The target is a four-helix bundle protein from Bacteroidota, possibly one domain of a larger chain, and the binder is a nanobody. All structures here are predicted, and every verdict on binding is computed from their interfaces rather than measured.

Target sequence: MKIDRPYEQLPVWKNLMEFVKMIYMVTSTFPPDEKEGITRKLRNSVTDIPVFIASGVSSRISIDSKPFLQQASSALMQTETLLLISMHLSIIQASEFESFQNQILVLNDELQQLIIRIDRKFN

Starting nanobody, numbered sequentially along its chain: QVQLQESGGGLVQAGGSLRLSCAASEHIDSDYFLGWFRQAPGKEREFVAAILLALDSTYYADSVKGRFTISRDNAKRTQYLQMSSLKPEDTAVYYCAAYNDIKGPREPENFNYWGQGTQVTVSS

Predicted starting complex, target first:
Amino acid sequence: MKIDRPYEQLPVWKNLMEFVKMIYMVTSTFPPDEKEGITRKLRNSVTDIPVFIASGVSSRISIDSKPFLQQASSALMQTETLLLISMHLSIIQASEFESFQNQILVLNDELQQLIIRIDRKFN
Amino acid sequence: QVQLQESGGGLVQAGGSLRLSCAASEHIDSDYFLGWFRQAPGKEREFVAAILLALDSTYYADSVKGRFTISRDNAKRTQYLQMSSLKPEDTAVYYCAAYNDIKGPREPENFNYWGQGTQVTVSS
């Protein structure tokens, strides 16, 4: 039987899992020469996001959660930057980048709200 | 289980146009590649076109670029392949397919859901 962890209950978690899968699906269409290049970098950065959230919310949210959530936010921005680079290299279209950026805007807002709540509760 | 049904095949003269349809029996989530493949007698099934639903990103085999257009009407649960400037070499059974995994849309072995096929014959 699967055990549901606290971080899986966060509002951001479902949207994030869908975002990760979409990055994998889109990067599966990237030039083969990029398998060890931007494809690998994108997949590494996007998977870091939920890993950092899980590290910070492994049992319950505390003041110690904040640095991990900040790392998750940084990994989200790294992912956006790699997508922007992909657009400038003509690997993805501007419309694809804009769709990802809209998803990232929502995910980032959810992360920042969580960080704000931690600041209010524990500082 | 998703069921796929192609329609719109037939006989057409070289240089002509034809539009294939593929209807799904149920809603398909946006994290799917929807694709078209074709198989001529004695040949392996080959990639023609695909669309990634979430992004409306389209992918084409080099042999059909500029002549074929894939599209999707989500409300009707139907994808389309608009074929123009048809050549005798386009003669084949055309299959629609669906796949929701990370290995990419170009290899037929990656697709788990297939239609029955519709014949397209292009006469010279």
């Amino acid at each position: 039987m699967k055990i549901d962890r606290p971080y899986e209950q966060l509002p951001v978690w479902k949207n994030l899992m869908e975002f990760v899968k979409m990055i994998y699906m889109v990067t599966s269409t990237f030039p083969p020469d990029e398998k060890e290049g931007i494809t690998r970098k994108l997949r590494n950065s996007v998977t870091d996001i939920p890993v950092f959230i899980a590290s910070g919310v492994s049992s319950r949210i505390s003041i110690d959660s904040k640095p991990f959530l900040q790392q998750a936010s940084s990994a989200l921005m790294q992912t956006e930057t790699l997508l922007l680079i992909s657009m400038h290299l003509s690997i993805i279209q501007a419309s694809e980048f804009e769709s990802f950026q809209n998803q990232i805007l929502v995910l980032n807002d959810e992360l920042q709200q969580l960080i704000i709540r931690i600041d209010r509760k524990f500082n | 289980q998703v069921q796929l049904q192609e329609s719109g095949g037939g006989l057409v003269q070289a240089g002509g146009s034809l539009r294939l349809s593929c209807a799904a029996s149920e809603h398909i989530d946006s994290d799917y590649f929807l694709g078209w493949f074709r198989q001529a007698p004695g040949k392996e099934r080959e990639f023609v076109a695909a669309i990634l639903l979430a992004l409306d990103s389209t992918y084409y085999a080099d042999s059909v670029k500029g002549r074929f257009t894939i599209s999707r009407d989500n409300a009707k649960r139907t994808q389309y392949l608009q074929m123009s400037s048809l050549k005798p070499e386009d003669t084949a059974v055309y299959y629609c397919a669906a796949y929701n995994d990370i290995k990419g849309p170009r290899e037929p072995e990656n697709f788990n859901y297939w239609g029955q096929g519709t014949q397209v014959t292009v006469s010279s």

All three binding loops (CDRs) meet a largely helical surface. In CDR1, Asp31 forms a salt bridge with target Lys21, and Phe33 lies against target Met25 and Thr29. In CDR2, Leu52, Ala54 and Leu55 gather around target Met22, Ser57 hydrogen-bonds to target Glu96, and Tyr59 rests on target Thr29. In CDR3, Ile102 meets target Tyr24, Pro105 meets target Thr29, and the backbones of Asn100 and Gly104 bond to target Lys21 and Ser28, respectively.

Each variant is built from the current lead, initially this design, and compared with it. All replacements are in the nanobody.

Problem: What does I102R do in CDR3?

Solution: The variant is far less likely to bind, by the model. Ile102 lies against target Tyr24, whereas the arginine variant has no reliable placement. A long, positive side chain may be unwelcome so near target Arg43. The starting design stays.

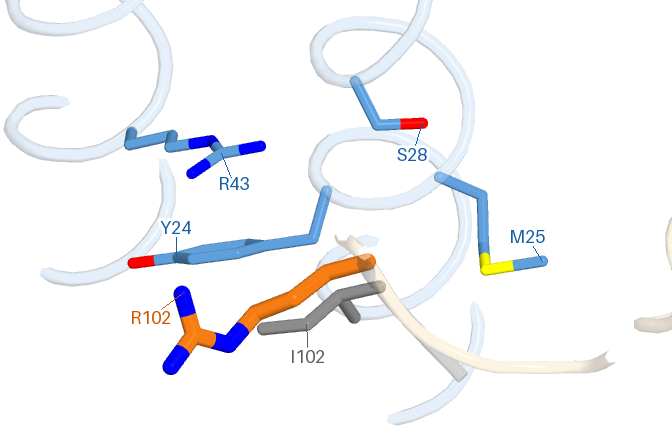
I102R near target Tyr24, Met25, Ser28 and Arg43, with the old side chain gray, the new one orange and target residues blue. Throughout, dashed lines are the polar contacts of just the one model drawn; the text follows the consensus of the predictions, so the two can differ.

Problem: How do D101N, I102T and R106Y fare together in CDR3?

Solution: The combination is computed to be favorable and becomes the current lead. Asn101 only grazes target Met25, as aspartate did, and the smaller Thr102 keeps the contact with target Tyr24. Tyr106 settles against target Thr29, where arginine had no lasting contact. That added aromatic surface plausibly helps, although the three effects cannot be separated.

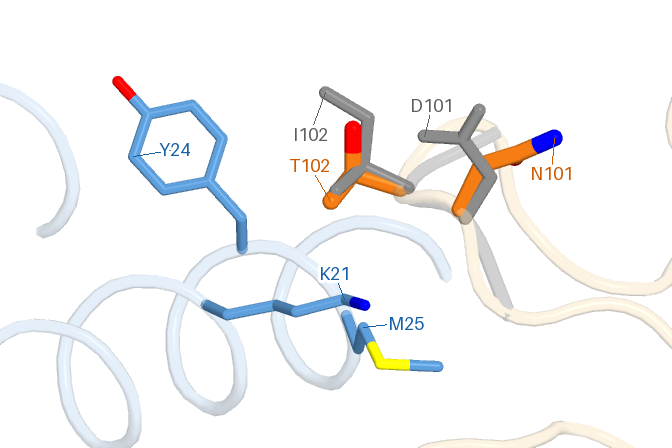
I102T and D101N with target Lys21, Tyr24 and Met25.

Problem: What follows from L55M in CDR2 with N101Y and Y106F in CDR3?

Solution: By the model, binding is less likely. Met55 adds target Val26 to leucine's contacts, Tyr101 lies against target Tyr24 and Met25, and Phe106 stays on target Thr29. However, Gly104 loses its backbone bond to target Ser28, and Pro105 leaves target Thr29. The new packing may come at the expense of the CDR3 fit, and the current lead stands.

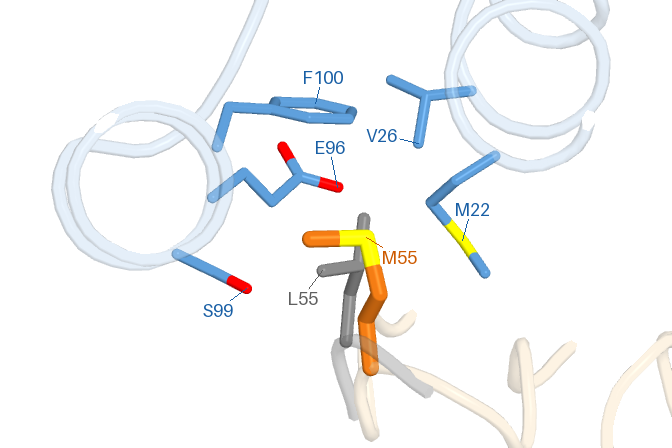
L55M with target Met22, Val26, Glu96, Ser99 and Phe100.

Problem: What about L55V in CDR2 with N100H and K103A in CDR3?

Solution: This set is computed to be strongly unfavorable and is dropped. In the current lead, Leu55 touches target Met22, Glu96 and Phe100, the Asn100 backbone bonds to target Lys21, and Lys103 brushes target Ser28. The variant cannot be docked with confidence, so the cause is unclear.

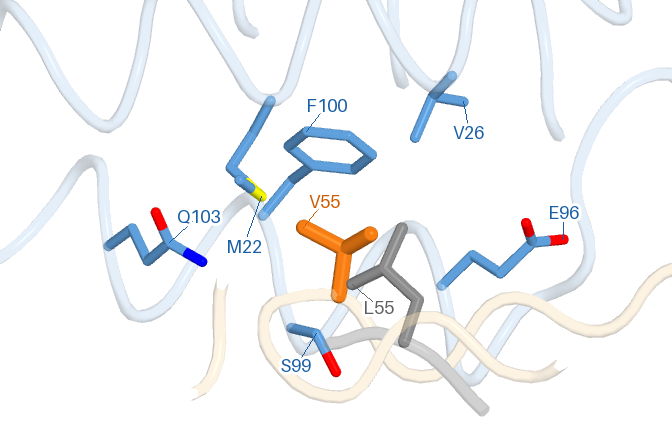
L55V with target Met22, Val26, Glu96, Ser99, Phe100 and Gln103.

Problem: How does S57N affect CDR2?

Solution: The model makes this variant less likely to bind, so serine stays. Asparagine keeps the hydrogen bond to target Glu96 and also presses against that residue. The contacts do not explain the decline, though the smaller hydroxyl may fit more comfortably.

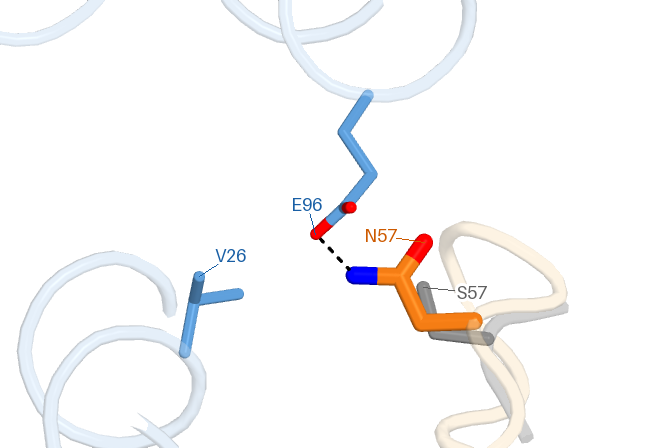
S57N with target Val26 and Glu96.

Problem: What is the effect of Y99L at the base of CDR3?

Solution: It is computed to be favorable and is carried forward. Tyrosine has no steady partner on the target, leucine only skims target Met25, and the backbone bond from Gly104 to target Ser28 disappears. Since direct contacts do not account for the gain, leucine may act through the shape of the loop.

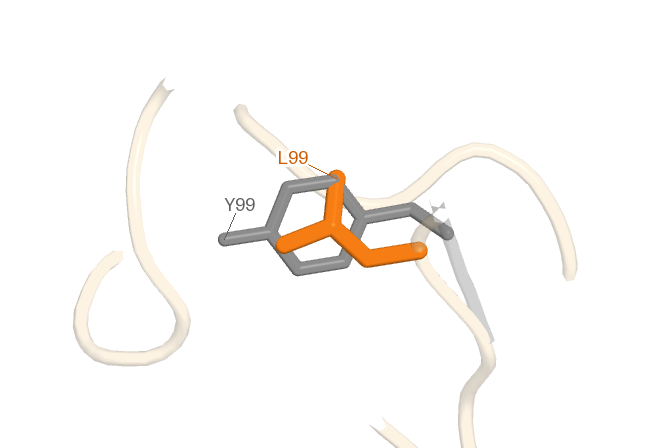
Y99L, with no target residue close enough to draw.

Problem: How does the design respond to L55Q in CDR2 with T102F and Y106L in CDR3?

Solution: It is much less likely to bind, by the model, and the current lead is kept. The replacements alter Leu55 against target Met22 and Phe100, Thr102 against target Tyr24, and Tyr106, which now also bonds to the backbone of target Thr29. Glutamine is more polar, phenylalanine is bulkier, and leucine lacks tyrosine's hydroxyl. Any could matter, and no dependable pose emerges to distinguish them.

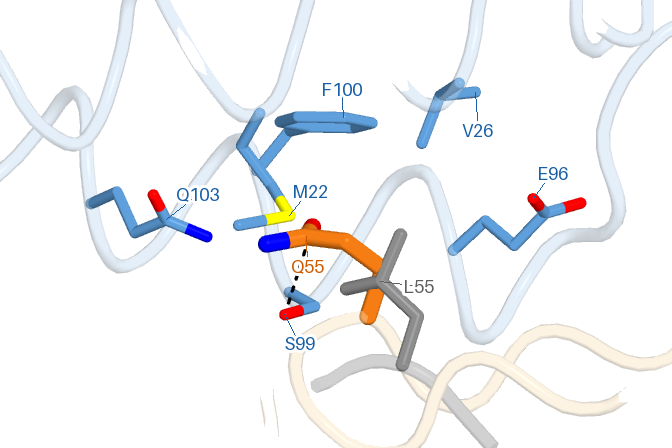
L55Q with target Met22, Val26, Glu96, Ser99, Phe100 and Gln103.

Problem: What comes of D56G in CDR2 with G104S and P105I in CDR3?

Solution: Binding is more likely, by the model, and this variant becomes the current lead. Ile105 keeps proline's contact with target Thr29 and adds a backbone-to-backbone hydrogen bond with target Ser28. Unlike proline, isoleucine has a backbone NH to donate, which may contribute. Position 56 still makes no steady contact, and position 104 remains marginal.

Elsewhere, the backbones of Thr58 and Thr102 gain bonds to target Gln93 and Arg43, respectively, and Tyr106 reaches target Pro32. Leu52 gives up target Met22, and Leu55 gives up target Phe100. The credit belongs to the set as a whole.

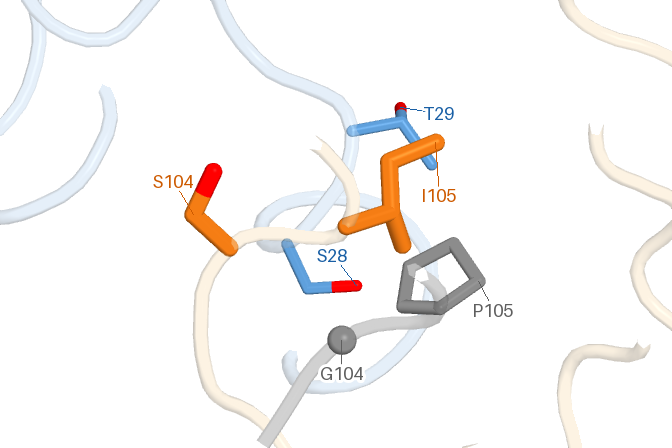
P105I and G104S with target Ser28 and Thr29.

Problem: What happens with D31E, L52A and I105R, one in each CDR?

Solution: The trio is computed to be highly unfavorable and is set aside. It lengthens the salt-bridge partner of target Lys21, shortens the leucine on target Met25, and puts a charge beside target Ser28 and Thr29. With no trustworthy placement for the variant, the responsible change is unknown.

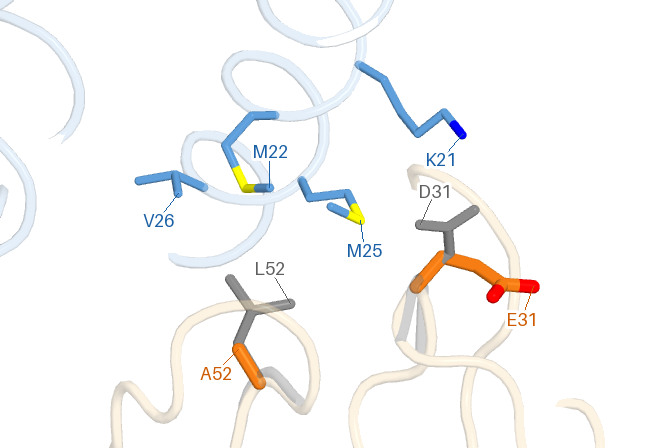
D31E and L52A, overlaid on the earlier design's pose, with target Lys21, Met22, Met25 and Val26.

Problem: How does Y59A play out in CDR2?

Solution: Binding becomes far less likely, by the model, so tyrosine stays. Alanine still touches target Thr29 but cannot make the hydrogen bond that Tyr59 now forms with target Glu96. The backbone bonds to target Gln93 and Arg43 also vanish, and Ser57 no longer presses on target Glu96. Leu52 and Leu55 pick up target Val26 and Phe100, apparently without compensating. Tyrosine seems to steady the wider interface.

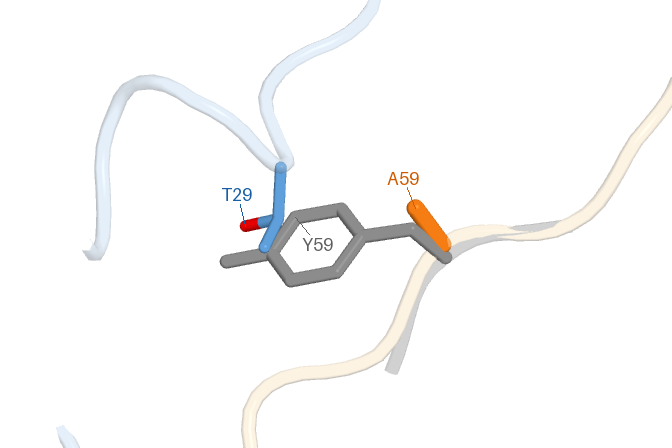
Y59A with target Thr29, the old binder overlaid on the new pose.

Problem: What does S104D bring to CDR3?

Solution: It is computed to be unfavorable and is not kept. Both side chains only brush target Ser28, but with aspartate, Tyr106 loses touch with target Pro32. The charge may shift the loop.

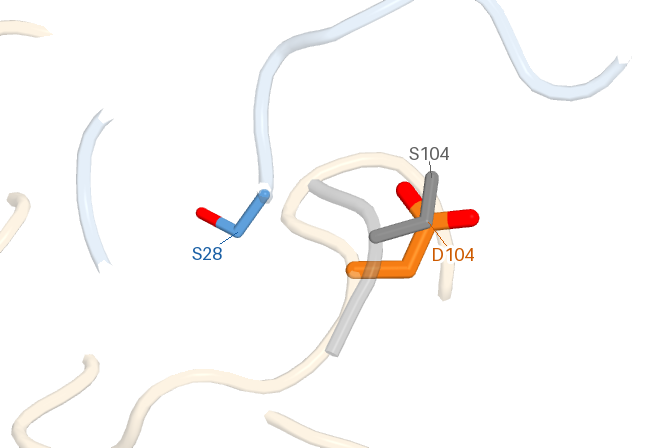
S104D with target Ser28.

Problem: How does the CDR2 replacement Y59W compare?

Solution: The model finds it strongly unfavorable, and the current lead holds. Tryptophan rests on target Thr29 and hydrogen-bonds to it, but gives up target Glu96. Backbone bonds from Thr58, Thr102 and Ile105 disappear, although Leu52 and Leu55 regain target Met22 and Phe100. Together with the alanine result, this suggests that the site needs tyrosine's particular reach and hydroxyl.

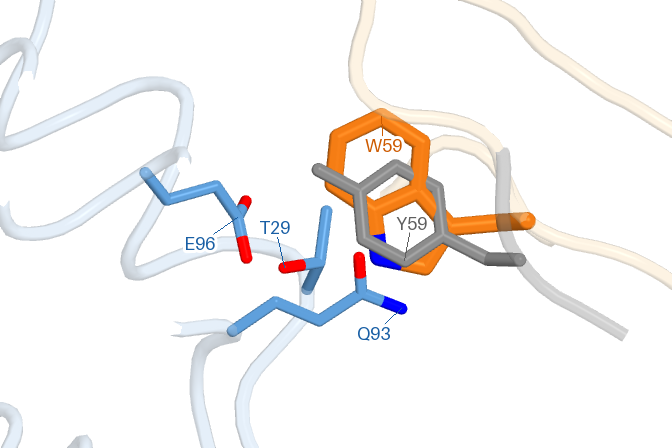
Y59W with target Thr29, Gln93 and Glu96.

Problem: What results from K103R in CDR3?

Solution: The computed outcome is essentially unchanged, and lysine is retained. Both side chains are long and positive, and both make only glancing contact with target Ser28, which probably leaves little to distinguish them.

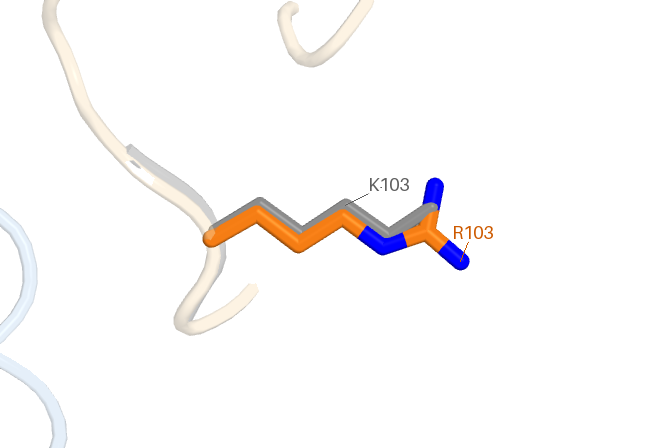
K103R, with no target residue close enough to draw.

Problem: What does D31F do in CDR1?

Solution: The variant is more likely to bind, by the model, and takes over as the current lead. The salt bridge to target Lys21 is lost, and phenylalanine finds no steady partner. Its neighbor Tyr32, however, now lies against target Met25. The benefit appears indirect, perhaps from a resettling of CDR1 that outweighs an exposed charge pair.

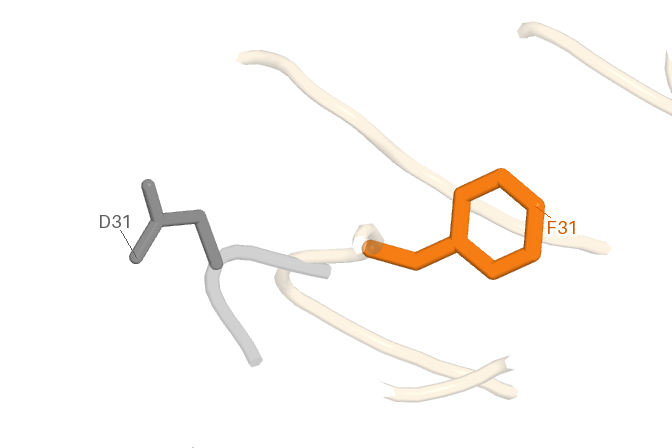
D31F, with the old binder overlaid on the new pose and no target residue close enough to draw.

Problem: Where does L55F in CDR2 with T102L and I105P in CDR3 leave the design?

Solution: It is far less likely to bind, by the model, and the replacements are discarded. Phe55 spreads onto target Val26, Ser99 and Phe100, and Leu102 adds target Met25. Yet positions 102 and 105 lose their backbone bonds to target Ser28, and the bond to target Arg43 goes too. Phe33 leaves target Met25 and Ser28, while Ala54 leaves target Met22. Extra hydrophobic contact seems a poor trade for these losses.

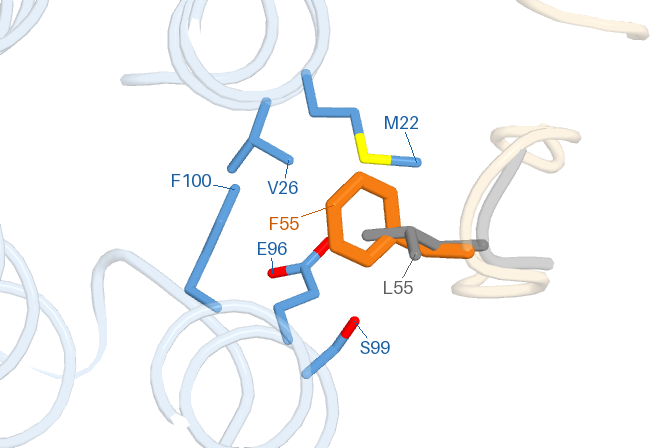
L55F with target Met22, Val26, Glu96, Ser99 and Phe100.

Problem: How do L99Q, T102I and I105P fare within CDR3?

Solution: They are computed to be unfavorable, so the current lead remains. Position 99 makes no steady contact either way. Ile102 touches target Tyr24 and Met25, and Pro105 stays on target Thr29, but their backbone bonds are gone. Phe33 and Tyr106 also lose contacts. Proline is shared with the previous variant and may disrupt the bonding, though position 102 changes in both.

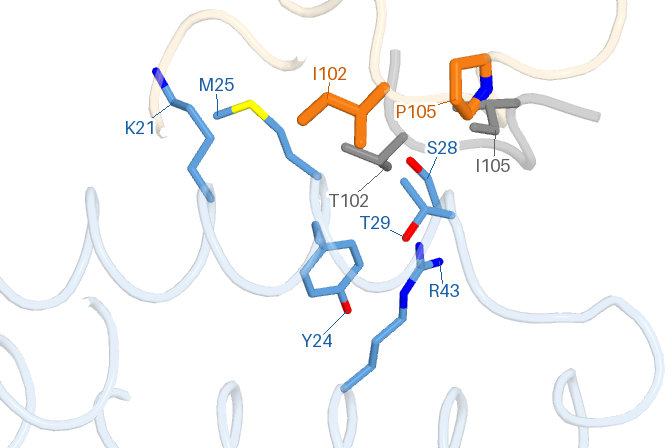
T102I and I105P with target Lys21, Tyr24, Met25, Ser28, Thr29 and Arg43.

Problem: What is the outcome of L52R in CDR2?

Solution: By the model, binding is much less likely, so leucine stays. Leucine sits against target Met25, which arginine hardly reaches. Phe33 also loses target Met25 and Ser28, and Ala54 loses target Met22. A long, charged side chain probably disturbs this hydrophobic cluster.

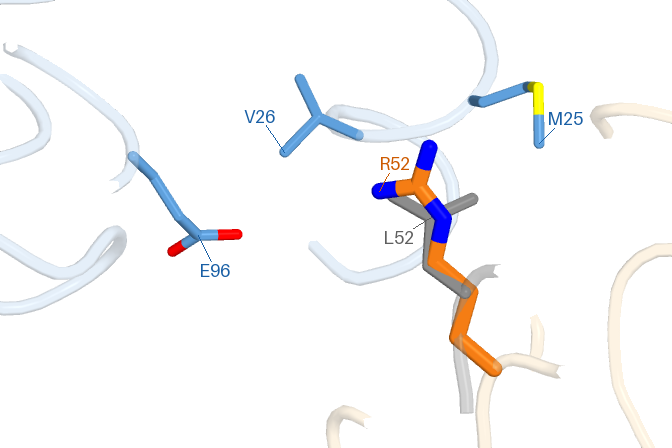
L52R with target Met25, Val26 and Glu96.

Problem: What does T102Q do in CDR3?

Solution: It is computed to be unfavorable, and threonine is kept. Glutamine preserves both the contact with target Tyr24 and the backbone bonds to target Ser28 and Arg43, so the contacts offer no explanation. Compact, branched threonine may hold the loop in shape better.

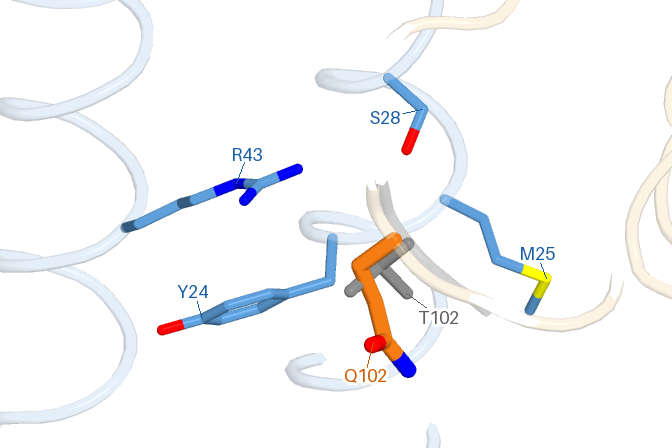
T102Q with target Tyr24, Met25, Ser28 and Arg43.

The best design overall carries D31F, D56G, Y99L, D101N, I102T, G104S, P105I and R106Y. Its interface is confidently predicted, and by the model it is far more likely to bind than the starting nanobody.

Final sequence: QVQLQESGGGLVQAGGSLRLSCAASEHIDSFYFLGWFRQAPGKEREFVAAILLALGSTYYADSVKGRFTISRDNAKRTQYLQMSSLKPEDTAVYYCAALNNTKSIYEPENFNYWGQGTQVTVSS

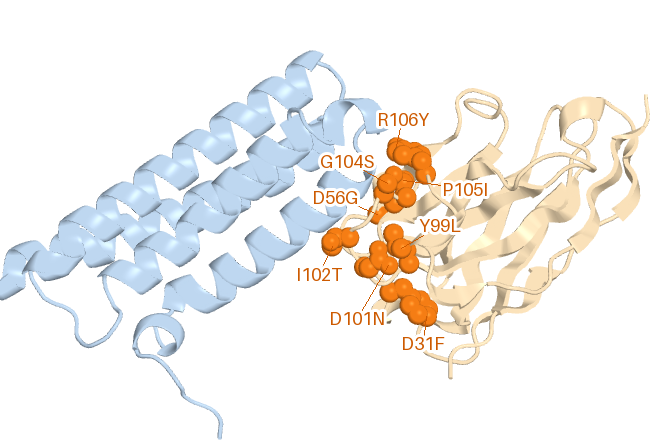
The whole final complex, with the target pale blue, the binder pale orange and side chains that differ from the start as orange spheres.

The predictions favor hydrophobic cover for target Met22 and Met25, supplied by the nanobody's Tyr32, Phe33, Leu52, Ala54 and Leu55. Beside that patch, they favor hydroxyl groups from Ser57 and Tyr59 for target Glu96, with the Thr58 backbone bonding to target Gln93. In CDR3, they favor a compact Thr102 against target Tyr24, backbone bonds to target Ser28 and Arg43, Ile105 on target Thr29, and Tyr106 spanning target Thr29 and Pro32. The salt bridge from position 31 appears dispensable.

The predictions argue against arginine at nanobody positions 52 and 102, glutamine at 102, asparagine at 57, aspartate at 104, and alanine or tryptophan at 59. Replacing Leu55 or restoring Pro105 also fares poorly, but these changes appear only in combinations. Across the variants, the model tends to prefer an intact network of backbone bonds over added hydrophobic bulk.